The binder covers two parts of an Lcl C-terminal domain-containing protein from an Oceanospirillaceae bacterium: a leucine-rich helical stretch near the N-terminus, and a patch of strands and loops where aromatic side chains lie among polar ones. The binder is a 68-residue miniprotein with three helices.

Target: MDMRNKLLNRLLANTSALIISSLLATSASAVVDKAPACPDVFANTPLSLQYHDNGNGTITDQETGYTWFRCSAGQVWSDGRCKGRAILRNFDDAQAWAAQAQVANLSNWRIPEIDEMSSIIEKDCRSPAVDINAFPGIEPESYWSNKDNFWSSSMAWSLFFFKGDYYSQQGKVFELRFMLIEDK

Starting binder: MKLKVSQEKFFEIMDEIDEEGMTLEEFMNELEEEIEEVLGEEYTEEEKELLKQQFQFWFQLYKLRKEQ

This is the structural model for those sequences.
């Protein structure tokens, strides 16, 4: 019953000491190659012409005209990179946080729509599936969209930035990361 | 909901306990038992069902990421 006592008790107990025991690299990989990691693909490449770097931690997508914060919400743009921990909020608190955010001297932020998030997804790499020259603070995890699940009021849409798939079955009460896009 | 749960923490724990690669069925069987033992009387049946659905979904995302 090892898993039974480990999962929920650890979620409640807030401990991290067990990470060390999993460092042994015992598995030999013998499977077909999957898509490469985007950090490797974009290493030592210039910023895509799709994006204009505003120099203050925001970036403007020239195809849509929208301006994004380059980091996960809660991080700080400093010294050319995203620093600190991303914040984790449930769906409603994330929307409220974004609406009140003052980041890069802007105060008109919101959570992106699922289509807007999909527009920055890289199709030929993953982990995370974004151009890291544009969005260096995005992690290969689930992020909130602003879209409610039409069929279930307790659920909302999220995007899993590991490879850019989106899902409608994310429970609103659970905490995820989120991005900020300028609300024009 | 009384239990605040993040996907980040869930994935960290899964990295430690899923060393041999459990199936979804095995995971759900253990989760259902653990929910009743640990959360028991303090959670409604609706809350327990939401946790089961959510952890099933996150387990599938975890496996997708680990296998890719």
């Amino acid at each position: 019953m090892d898993m039974r006592n480990k999962l929920l008790n650890r979620l409640l107990a807030n401990t991290s000491a067990l990470i060390i025991s999993s460092l042994l690299a015992t598995s030999a990989s013998a499977v077909v190659d999957k898509a490469p990691a985007c950090p490797d693909v974009f290493a030592n490449t210039p910023l895509s012409l799709q994006y204009h770097d505003n120099g203050n931690g925001t970036i403007t997508d020239q195809e849509t005209g929208y301006t994004w914060f380059r980091c996960s919400a809660g991080q700080v743009w400093s010294d050319g990179r995203c620093k600190g921990r991303a914040i984790l909020r449930n769906f409603d608190d994330a929307q409220a946080w974004a609406a009140q955010a003052q980041v890069a001297n802007l105060s008109n932020w919101r959570i992106p729509e699922i289509d807007e998030m999909s527009s920055i997804i890289e199709k030929d790499c993953r982990s995370p599936a974004v151009d890291i020259n544009a969005f260096p603070g995005i992690e290969p995890e689930s992020y909130w969209s602003n879209k409610d699940n039409f069929w279930s009021s307790s659920m909302a849409w999220s995007l899993f930035f590991f490879k850019g798939d989106y899902y409608s079955q994310q429970g609103k009460v659970f905490e995820l990361r989120f991005m900020l896009i300028e609300d024009k | 909901m009384k239990l605040k749960v993040s996907q980040e923490k869930f994935f960290e724990i899964m990295d430690e306990i899923d060393e041999e690669g459990m199936t979804l069925e095995e995971f759900m069987n253990e989760l259902e038992e653990e929910i009743e033992e640990v959360l028991g009387e303090e959670y409604t049946e609706e809350e327990k069902e939401l946790l089961k659905q959510q952890f099933q979904f996150w387990f599938q995302l975890y496996k997708l990421r680990k296998e890719q």

All structures and changes in binding described here are predictions, not measurements. Every replacement is in the binder, and each mutant is built on, and compared with, the best design so far.

## Mutant 1: positions 1, 34, 57 and 68

The replacements are M1→Q/E34→R/F57→Y/Q68→D. M1 grazes target V173, E34 hydrogen-bonds to the backbone of target L8, F57 lies against target Y167, Q169 and Q170, and Q68 hydrogen-bonds to target R126. The mutant is predicted to bind worse. The binder shifts, R34 finds no steady partner, and Y57 keeps only Y167. These losses may outweigh the new bonds from Q1 to the V173 backbone and from D68 to R126.

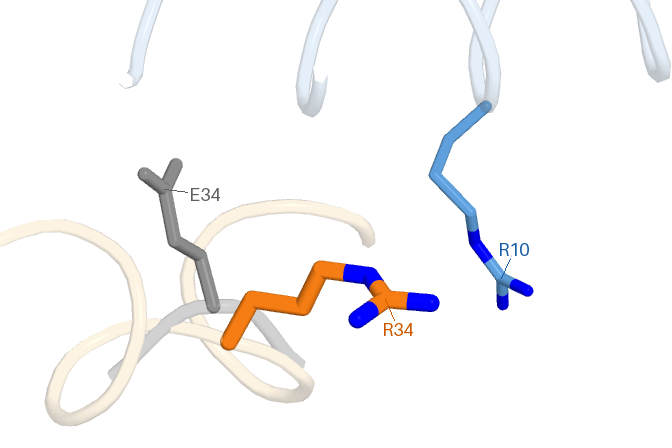
E34→R near target R10, with the old binder laid onto the new pose; old side chains are gray, new ones orange and target residues blue. These views use one predicted model apiece and draw its polar contacts as dashes; some don't hold up in repeat predictions, and the text doesn't count them.

## Mutant 2: positions 13 and 58

In I13→V/W58→Q, the isoleucine being replaced touches target L7, R10 and L11, while the tryptophan hydrogen-bonds to target Q170 and rests on F174. The modelled interaction gets stronger, and both replacements are kept. V13 retains R10 and L11, Q58 preserves both of the tryptophan's contacts, and binder Q54 gains a bond to the backbone of target Q169. Smaller side chains may let the surfaces settle together, though neither is tested alone.

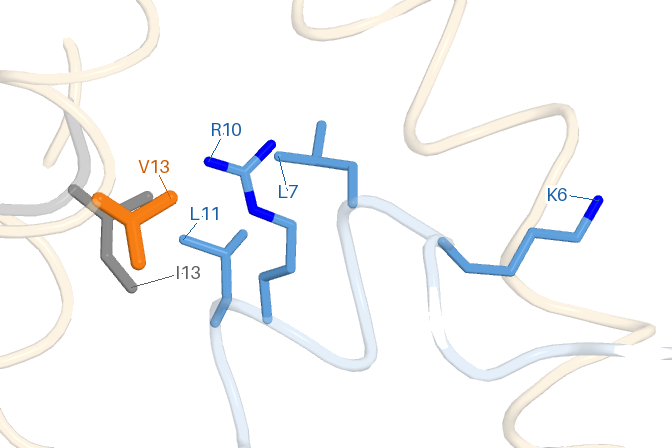
I13→V beside target K6, L7, R10 and L11.

## Mutant 3: positions 17, 38, 55 and 57

Next comes I17→V/V38→Y/F55→W/F57→M. I17 brushes target L7 and R10, V38 meets target L8 and N9, F55 sits among target L8, L11 and F174, and F57 spans target Y167, Q169 and Q170. The result is a large predicted loss. W55 keeps its partners and V17 reaches target M3, but Y38 loses N9 and M57 holds only Q170. Losing the ring against Y167 may contribute.

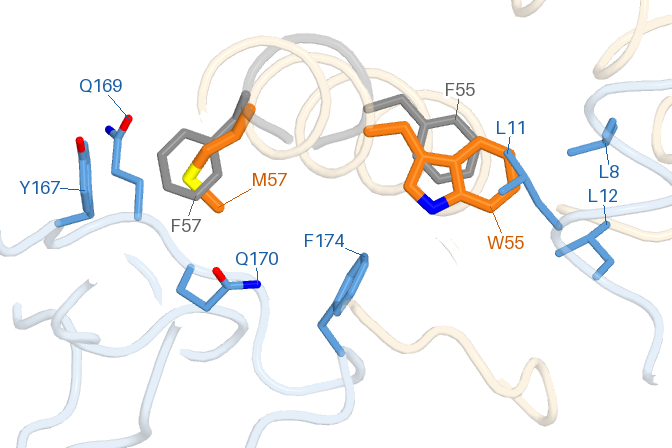
F55→W and F57→M with target L8, L11, L12, Y167, Q169, Q170 and F174.

## Mutant 4: positions 19, 27, 37 and 50

Before E19→I/F27→Y/E37→L/L50→K, E19 has no steady partner, F27 contacts target L7 and L11, E37 forms a salt bridge with target K6, and L50 skims target S154 and M155. This set is predicted to diminish binding sharply. Y27 loses L11, L37 cannot pair with K6, and neither I19 nor K50 engages the target. Both weaker packing and the missing charge pair could be responsible.

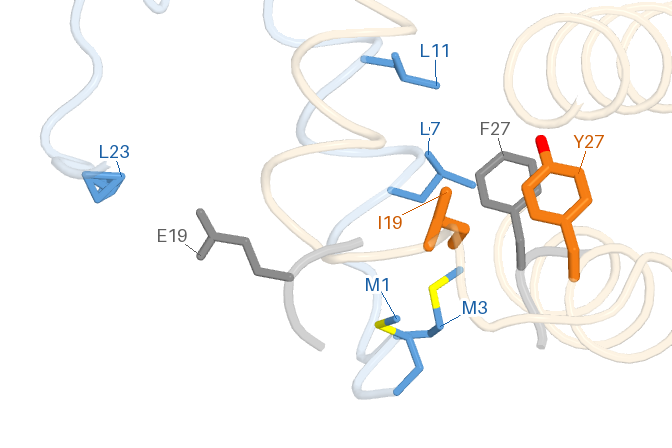
F27→Y and E19→I with target M1, M3, L7, L11 and L23.

## Mutant 5: positions 17, 61, 64 and 65

I17→K/L61→M/L64→S/R65→P mainly alters the third helix. I17 lightly touches target L7 and R10; L61, L64 and R65 all meet target F160, and R65 also pairs with target E141. The mutant is predicted to bind far worse, and no reliable binding geometry emerges. Proline removes the charge and lacks the backbone NH that a helix needs, making it a plausible culprit.

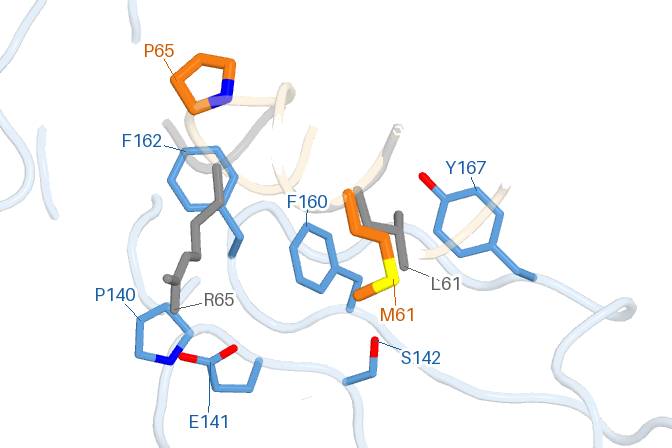
L61→M and R65→P, laid onto the earlier design's pose, with target P140, E141, S142, F160, F162 and Y167.

## Mutant 6: positions 5 and 64

In V5→I/L64→E, the valine contacts target V173 and F174 and shares a backbone hydrogen bond with E175, while the leucine lies on target F160 and K163. Predicted binding is essentially unchanged, and the pair is not adopted. I5 trades V173 for target L12. E64 forms a salt bridge with K163, but leaves F160 and approaches the like-charged target D165, so the effects may cancel.

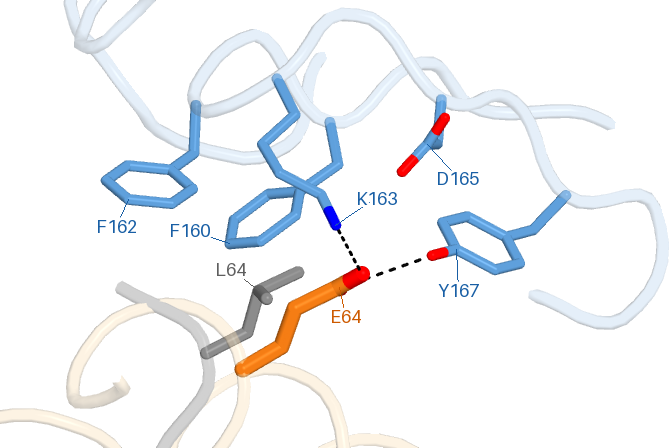
L64→E among target F160, F162, K163, D165 and Y167.

## Mutant 7: positions 8, 34, 55 and 66

Here the set is E8→F/E34→M/F55→L/K66→M. E8 pairs with target R85 and R177, E34 bonds to the backbone of target L7 and L8, F55 contacts target L8, L11 and F174, and K66 has no steady partner. The modelled interaction gets weaker. F8 only grazes target L88 and R177, M34 lies on target R4 without the hydrogen bonds, and L55 reaches just L11. Polar anchoring and hydrophobic contact both shrink, which probably explains the decline.

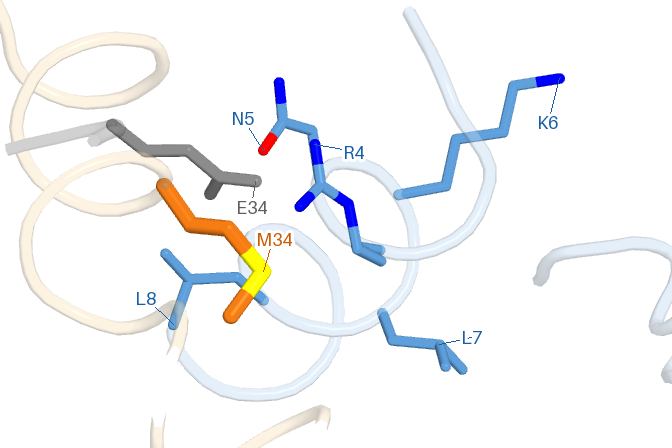
E34→M beside target R4, N5, K6, L7 and L8.

## Mutant 8: positions 3 and 55

L3→S/F55→D replaces a leucine resting on target L12 and the ring among target L8, L11 and F174. A large predicted loss follows. The binder moves, S3 disengages, and D55 scarcely reaches F174. A carboxylate is costly to strip of water, so it likely suits this oily cluster poorly, although the serine may share the blame.

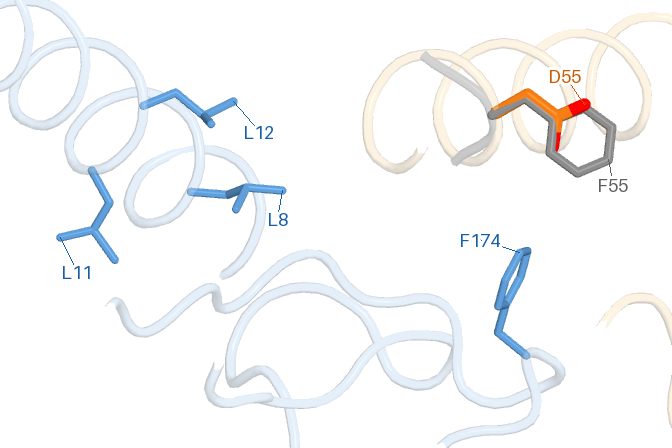
F55→D with target L8, L11, L12 and F174.

## Mutant 9: positions 9, 34, 54 and 57

The replacements are K9→Q/E34→Q/Q54→R/F57→W. K9 skims the target around R10 and L11, E34 bonds to the backbone of target L7 and L8, Q54 to that of target Q169 and G171, and F57 lies on target Y167. This mutant is predicted to bind much worse. The complex is too uncertain for contacts to be read, but altering two backbone-binding side chains together may be the cause.

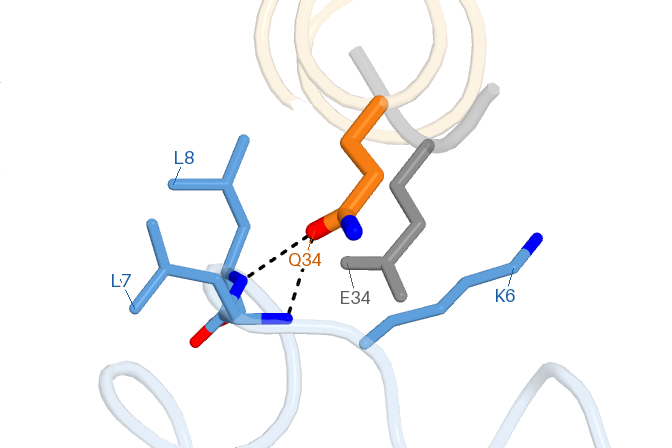
E34→Q near target K6, L7 and L8.

## Mutant 10: positions 5, 19, 50 and 64

V5→I/E19→K/L50→F/L64→E repeats the pair from mutant 6, where the old residues touch target F174 and F160, respectively. It also replaces the unengaged E19, and L50, which grazes target S154 and M155. The combination is predicted to boost binding, and all four are carried forward. I5 and E64 behave as before, so the difference points to positions 19 and 50. F50 is the likelier source, since its broad ring settles on S154 and M155 while K19 makes no steady contact.

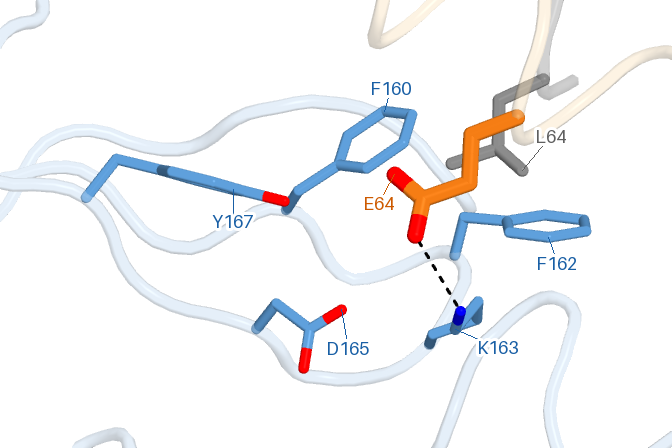
L64→E with target F160, F162, K163, D165 and Y167.

## Mutant 11: positions 6 and 67

In S6→P/E67→T, the serine lightly touches target L88, F174 and E175, and the glutamate has no steady partner. The modelled interaction stays about level, and neither replacement is kept. P6 rests on E175 and T67 remains unengaged, suggesting that both positions are peripheral.

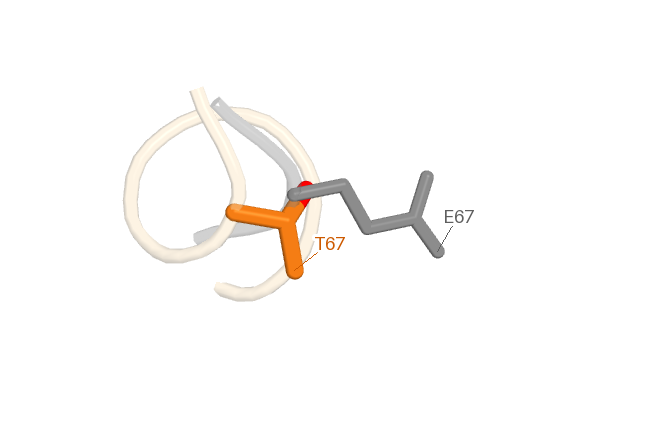
E67→T, with no target residue close enough to be drawn.

## Mutant 12: positions 50 and 61

F50→I/L61→H changes the ring on target S154 and M155 and the leucine between target F160 and Y167. Predicted binding falls steeply. The binder shifts, I50 loses contact, and H61 retains only F160. Isoleucine probably lacks the reach of the ring, and polar histidine may fit poorly between two aromatic side chains.

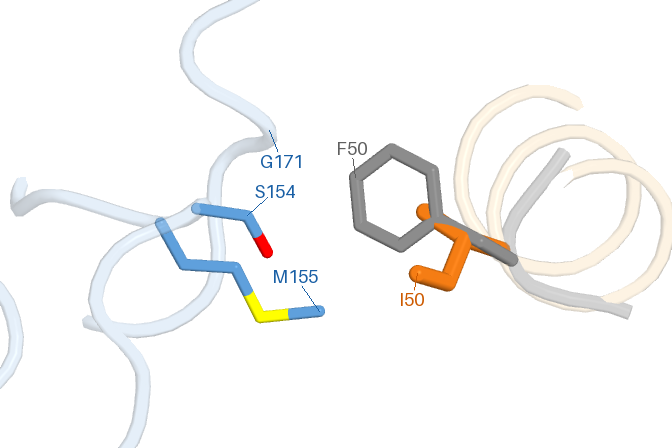
F50→I near target S154, M155 and G171.

## Mutant 13: positions 10, 27, 34 and 57

With F10→Y/F27→L/E34→F/F57→W, the outgoing residues are F10 on target L11, F27 on target L7, E34 at the backbone of target L7 and L8, and F57 across target Y167, Q169 and Q170. The modelled interaction gets much weaker. In a shifted arrangement, Y10 and L27 lose contact, F34 meets target L12, and W57 keeps only Y167. Much of the grip on the target helix is gone, the likely cause.

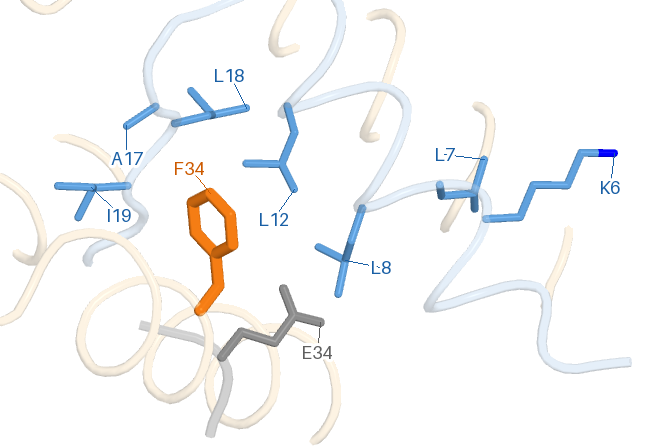
E34→F with target K6, L7, L8, L12, A17, L18 and I19.

## Mutant 14: positions 8 and 30

E8→L/E30→I replaces one glutamate paired with target R85 and R177 and another that just brushes target L7. The outcome is a predicted gain, and both are retained. Binder L8 lies on target L88, while I30 and binder I17 now press on target L7. Added hydrophobic contact apparently outweighs the salt bridges, which are often worth little when exposed to water, though the two replacements cannot be separated.

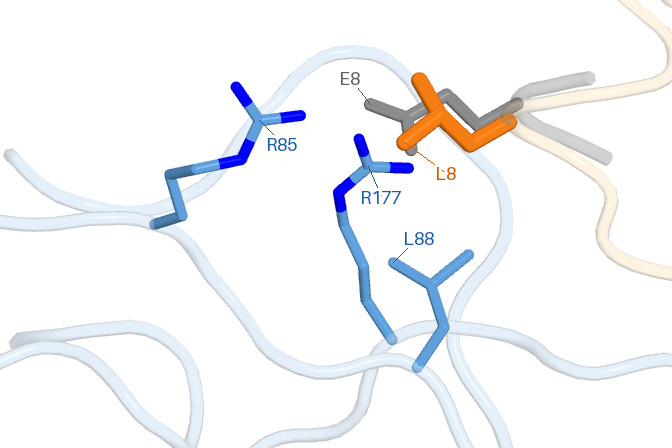
E8→L beside target R85, L88 and R177.

## Mutant 15: positions 12, 16, 30 and 34

Before E12→N/E16→K/I30→L/E34→D, E12 has no steady partner, E16 pairs with target R10, I30 contacts target L7, and E34 bonds to the backbone of target L7 and L8. The set is predicted to diminish binding greatly. The binder shifts, K16 forfeits the salt bridge, and L30 and D34 disengage. Aspartate keeps the charge but is one carbon shorter, hinting that reach matters at position 34.

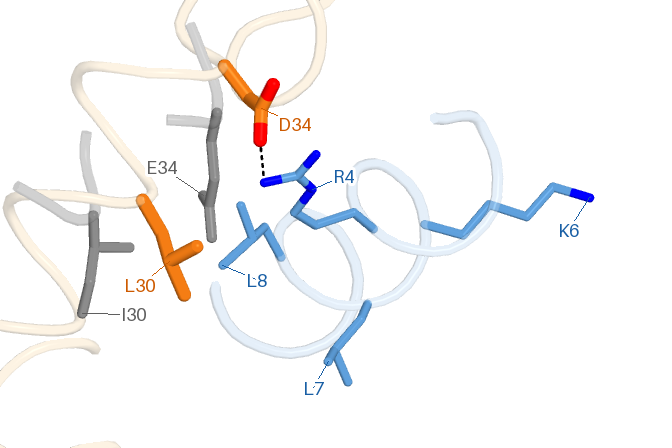
E34→D and I30→L near target R4, K6, L7 and L8.

## Mutant 16: positions 50 and 58

F50→L/Q58→W restores two starting residues, replacing the ring on target S154 and M155 and the glutamine bonded to target Q170. The mutant is predicted to bind worse. L50 moves to target F174, and W58 keeps the Q170 bond, but binder F55 loses F174 and F57 loses target Q169. Less cover at position 50 and more bulk at 58 may both unsettle this helix.

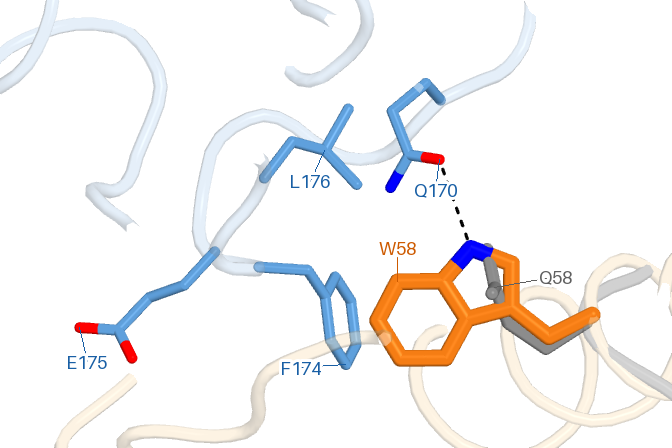
Q58→W with target Q170, F174, E175 and L176.

## Mutant 17: positions 5, 26, 61 and 64

In I5→V/E26→D/L61→N/E64→K, I5 touches target L12 and F174, E26 is unengaged, L61 lies between target F160 and Y167, and E64 pairs with target K163. The predicted loss is large, with no dependable placement of the binder. Valine served at position 5 earlier, so suspicion falls on a polar asparagine between aromatic rings and a lysine facing K163.

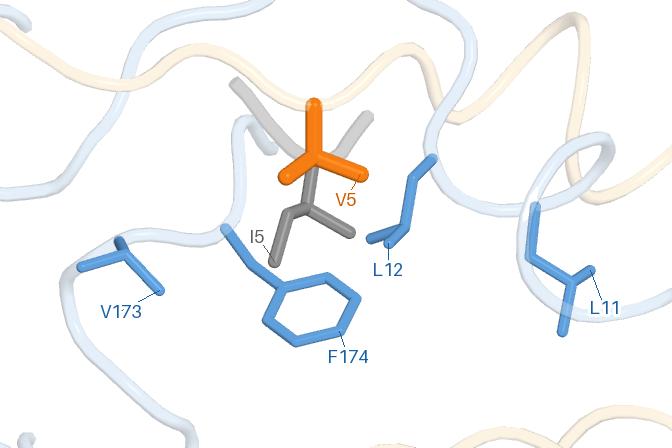
I5→V, laid onto the earlier design's pose, with target L11, L12, V173 and F174.

## Mutant 18: positions 13, 16, 50 and 68

V13→S/E16→D/F50→Y/Q68→D alters the valine on target R10 and L11, the glutamate paired with R10, the ring on target S154 and M155, and the glutamine on target F162. The mutant is predicted to bind far worse, and its position on the target is unresolved. Serine offers less hydrophobic surface and aspartate less reach, but no contacts are available to confirm a cause.

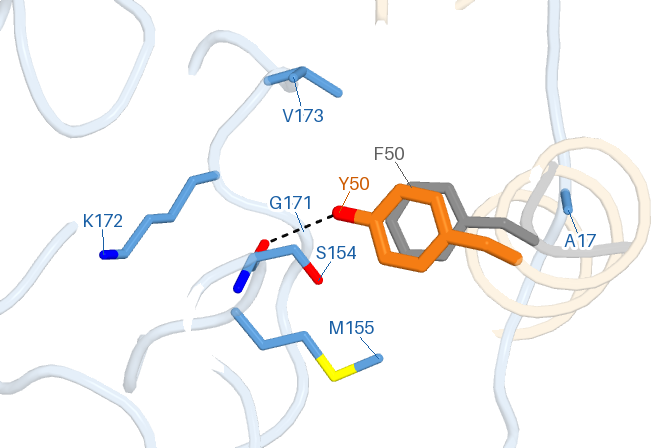
F50→Y near target A17, S154, M155, G171, K172 and V173.

## What the target asks of a binder

The best design overall is mutant 14, which carries V5→I/E8→L/I13→V/E19→K/E30→I/L50→F/W58→Q/L64→E. It is predicted to bind far better than the starting binder, with a confidently modelled interface.

Final binder: MKLKISQLKFFEVMDEIDKEGMTLEEFMNILEEEIEEVLGEEYTEEEKEFLKQQFQFQFQLYKERKEQ

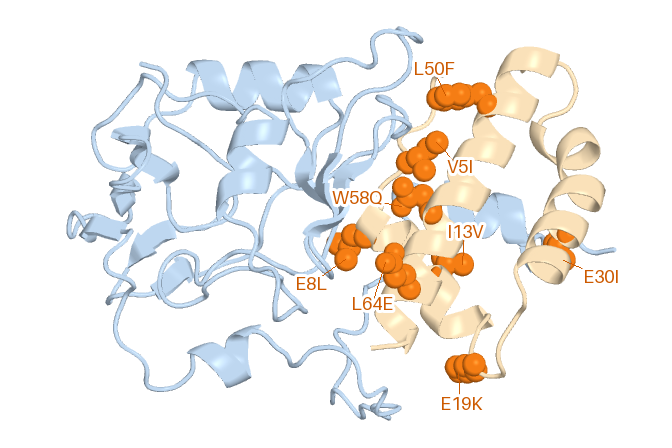
The whole final complex, with the target pale blue, the binder pale orange and side chains that differ from the start as orange spheres.

Along the target's N-terminal helix, the predictions favor hydrophobic cover for L7, L8, L11 and L12, supplied by binder F10, V13, F27, I30 and F55, the last also reaching target F174. Glutamates complete this side: binder E34 bonds to the target backbone, and E16 and E37 pair with target R10 and K6.

On the other patch, they favor phenylalanine at binder positions 50 and 57, against target M155 and Y167, and leucine at 61, between target F160 and Y167. Binder Q54 and Q58 supply hydrogen bonds around target Q169 to G171, R65 pairs with target E141, the backbone at position 5 bonds to target E175, and a leucine at 8 suits target L88.

The changes to avoid are polar or charged groups at the hydrophobic contacts, proline within the third helix, and replacement of binder E34, F55, F57 or L61. Every mutant altering one of those four is predicted to bind worse, although each carries other replacements too, so the evidence for any single position is indirect.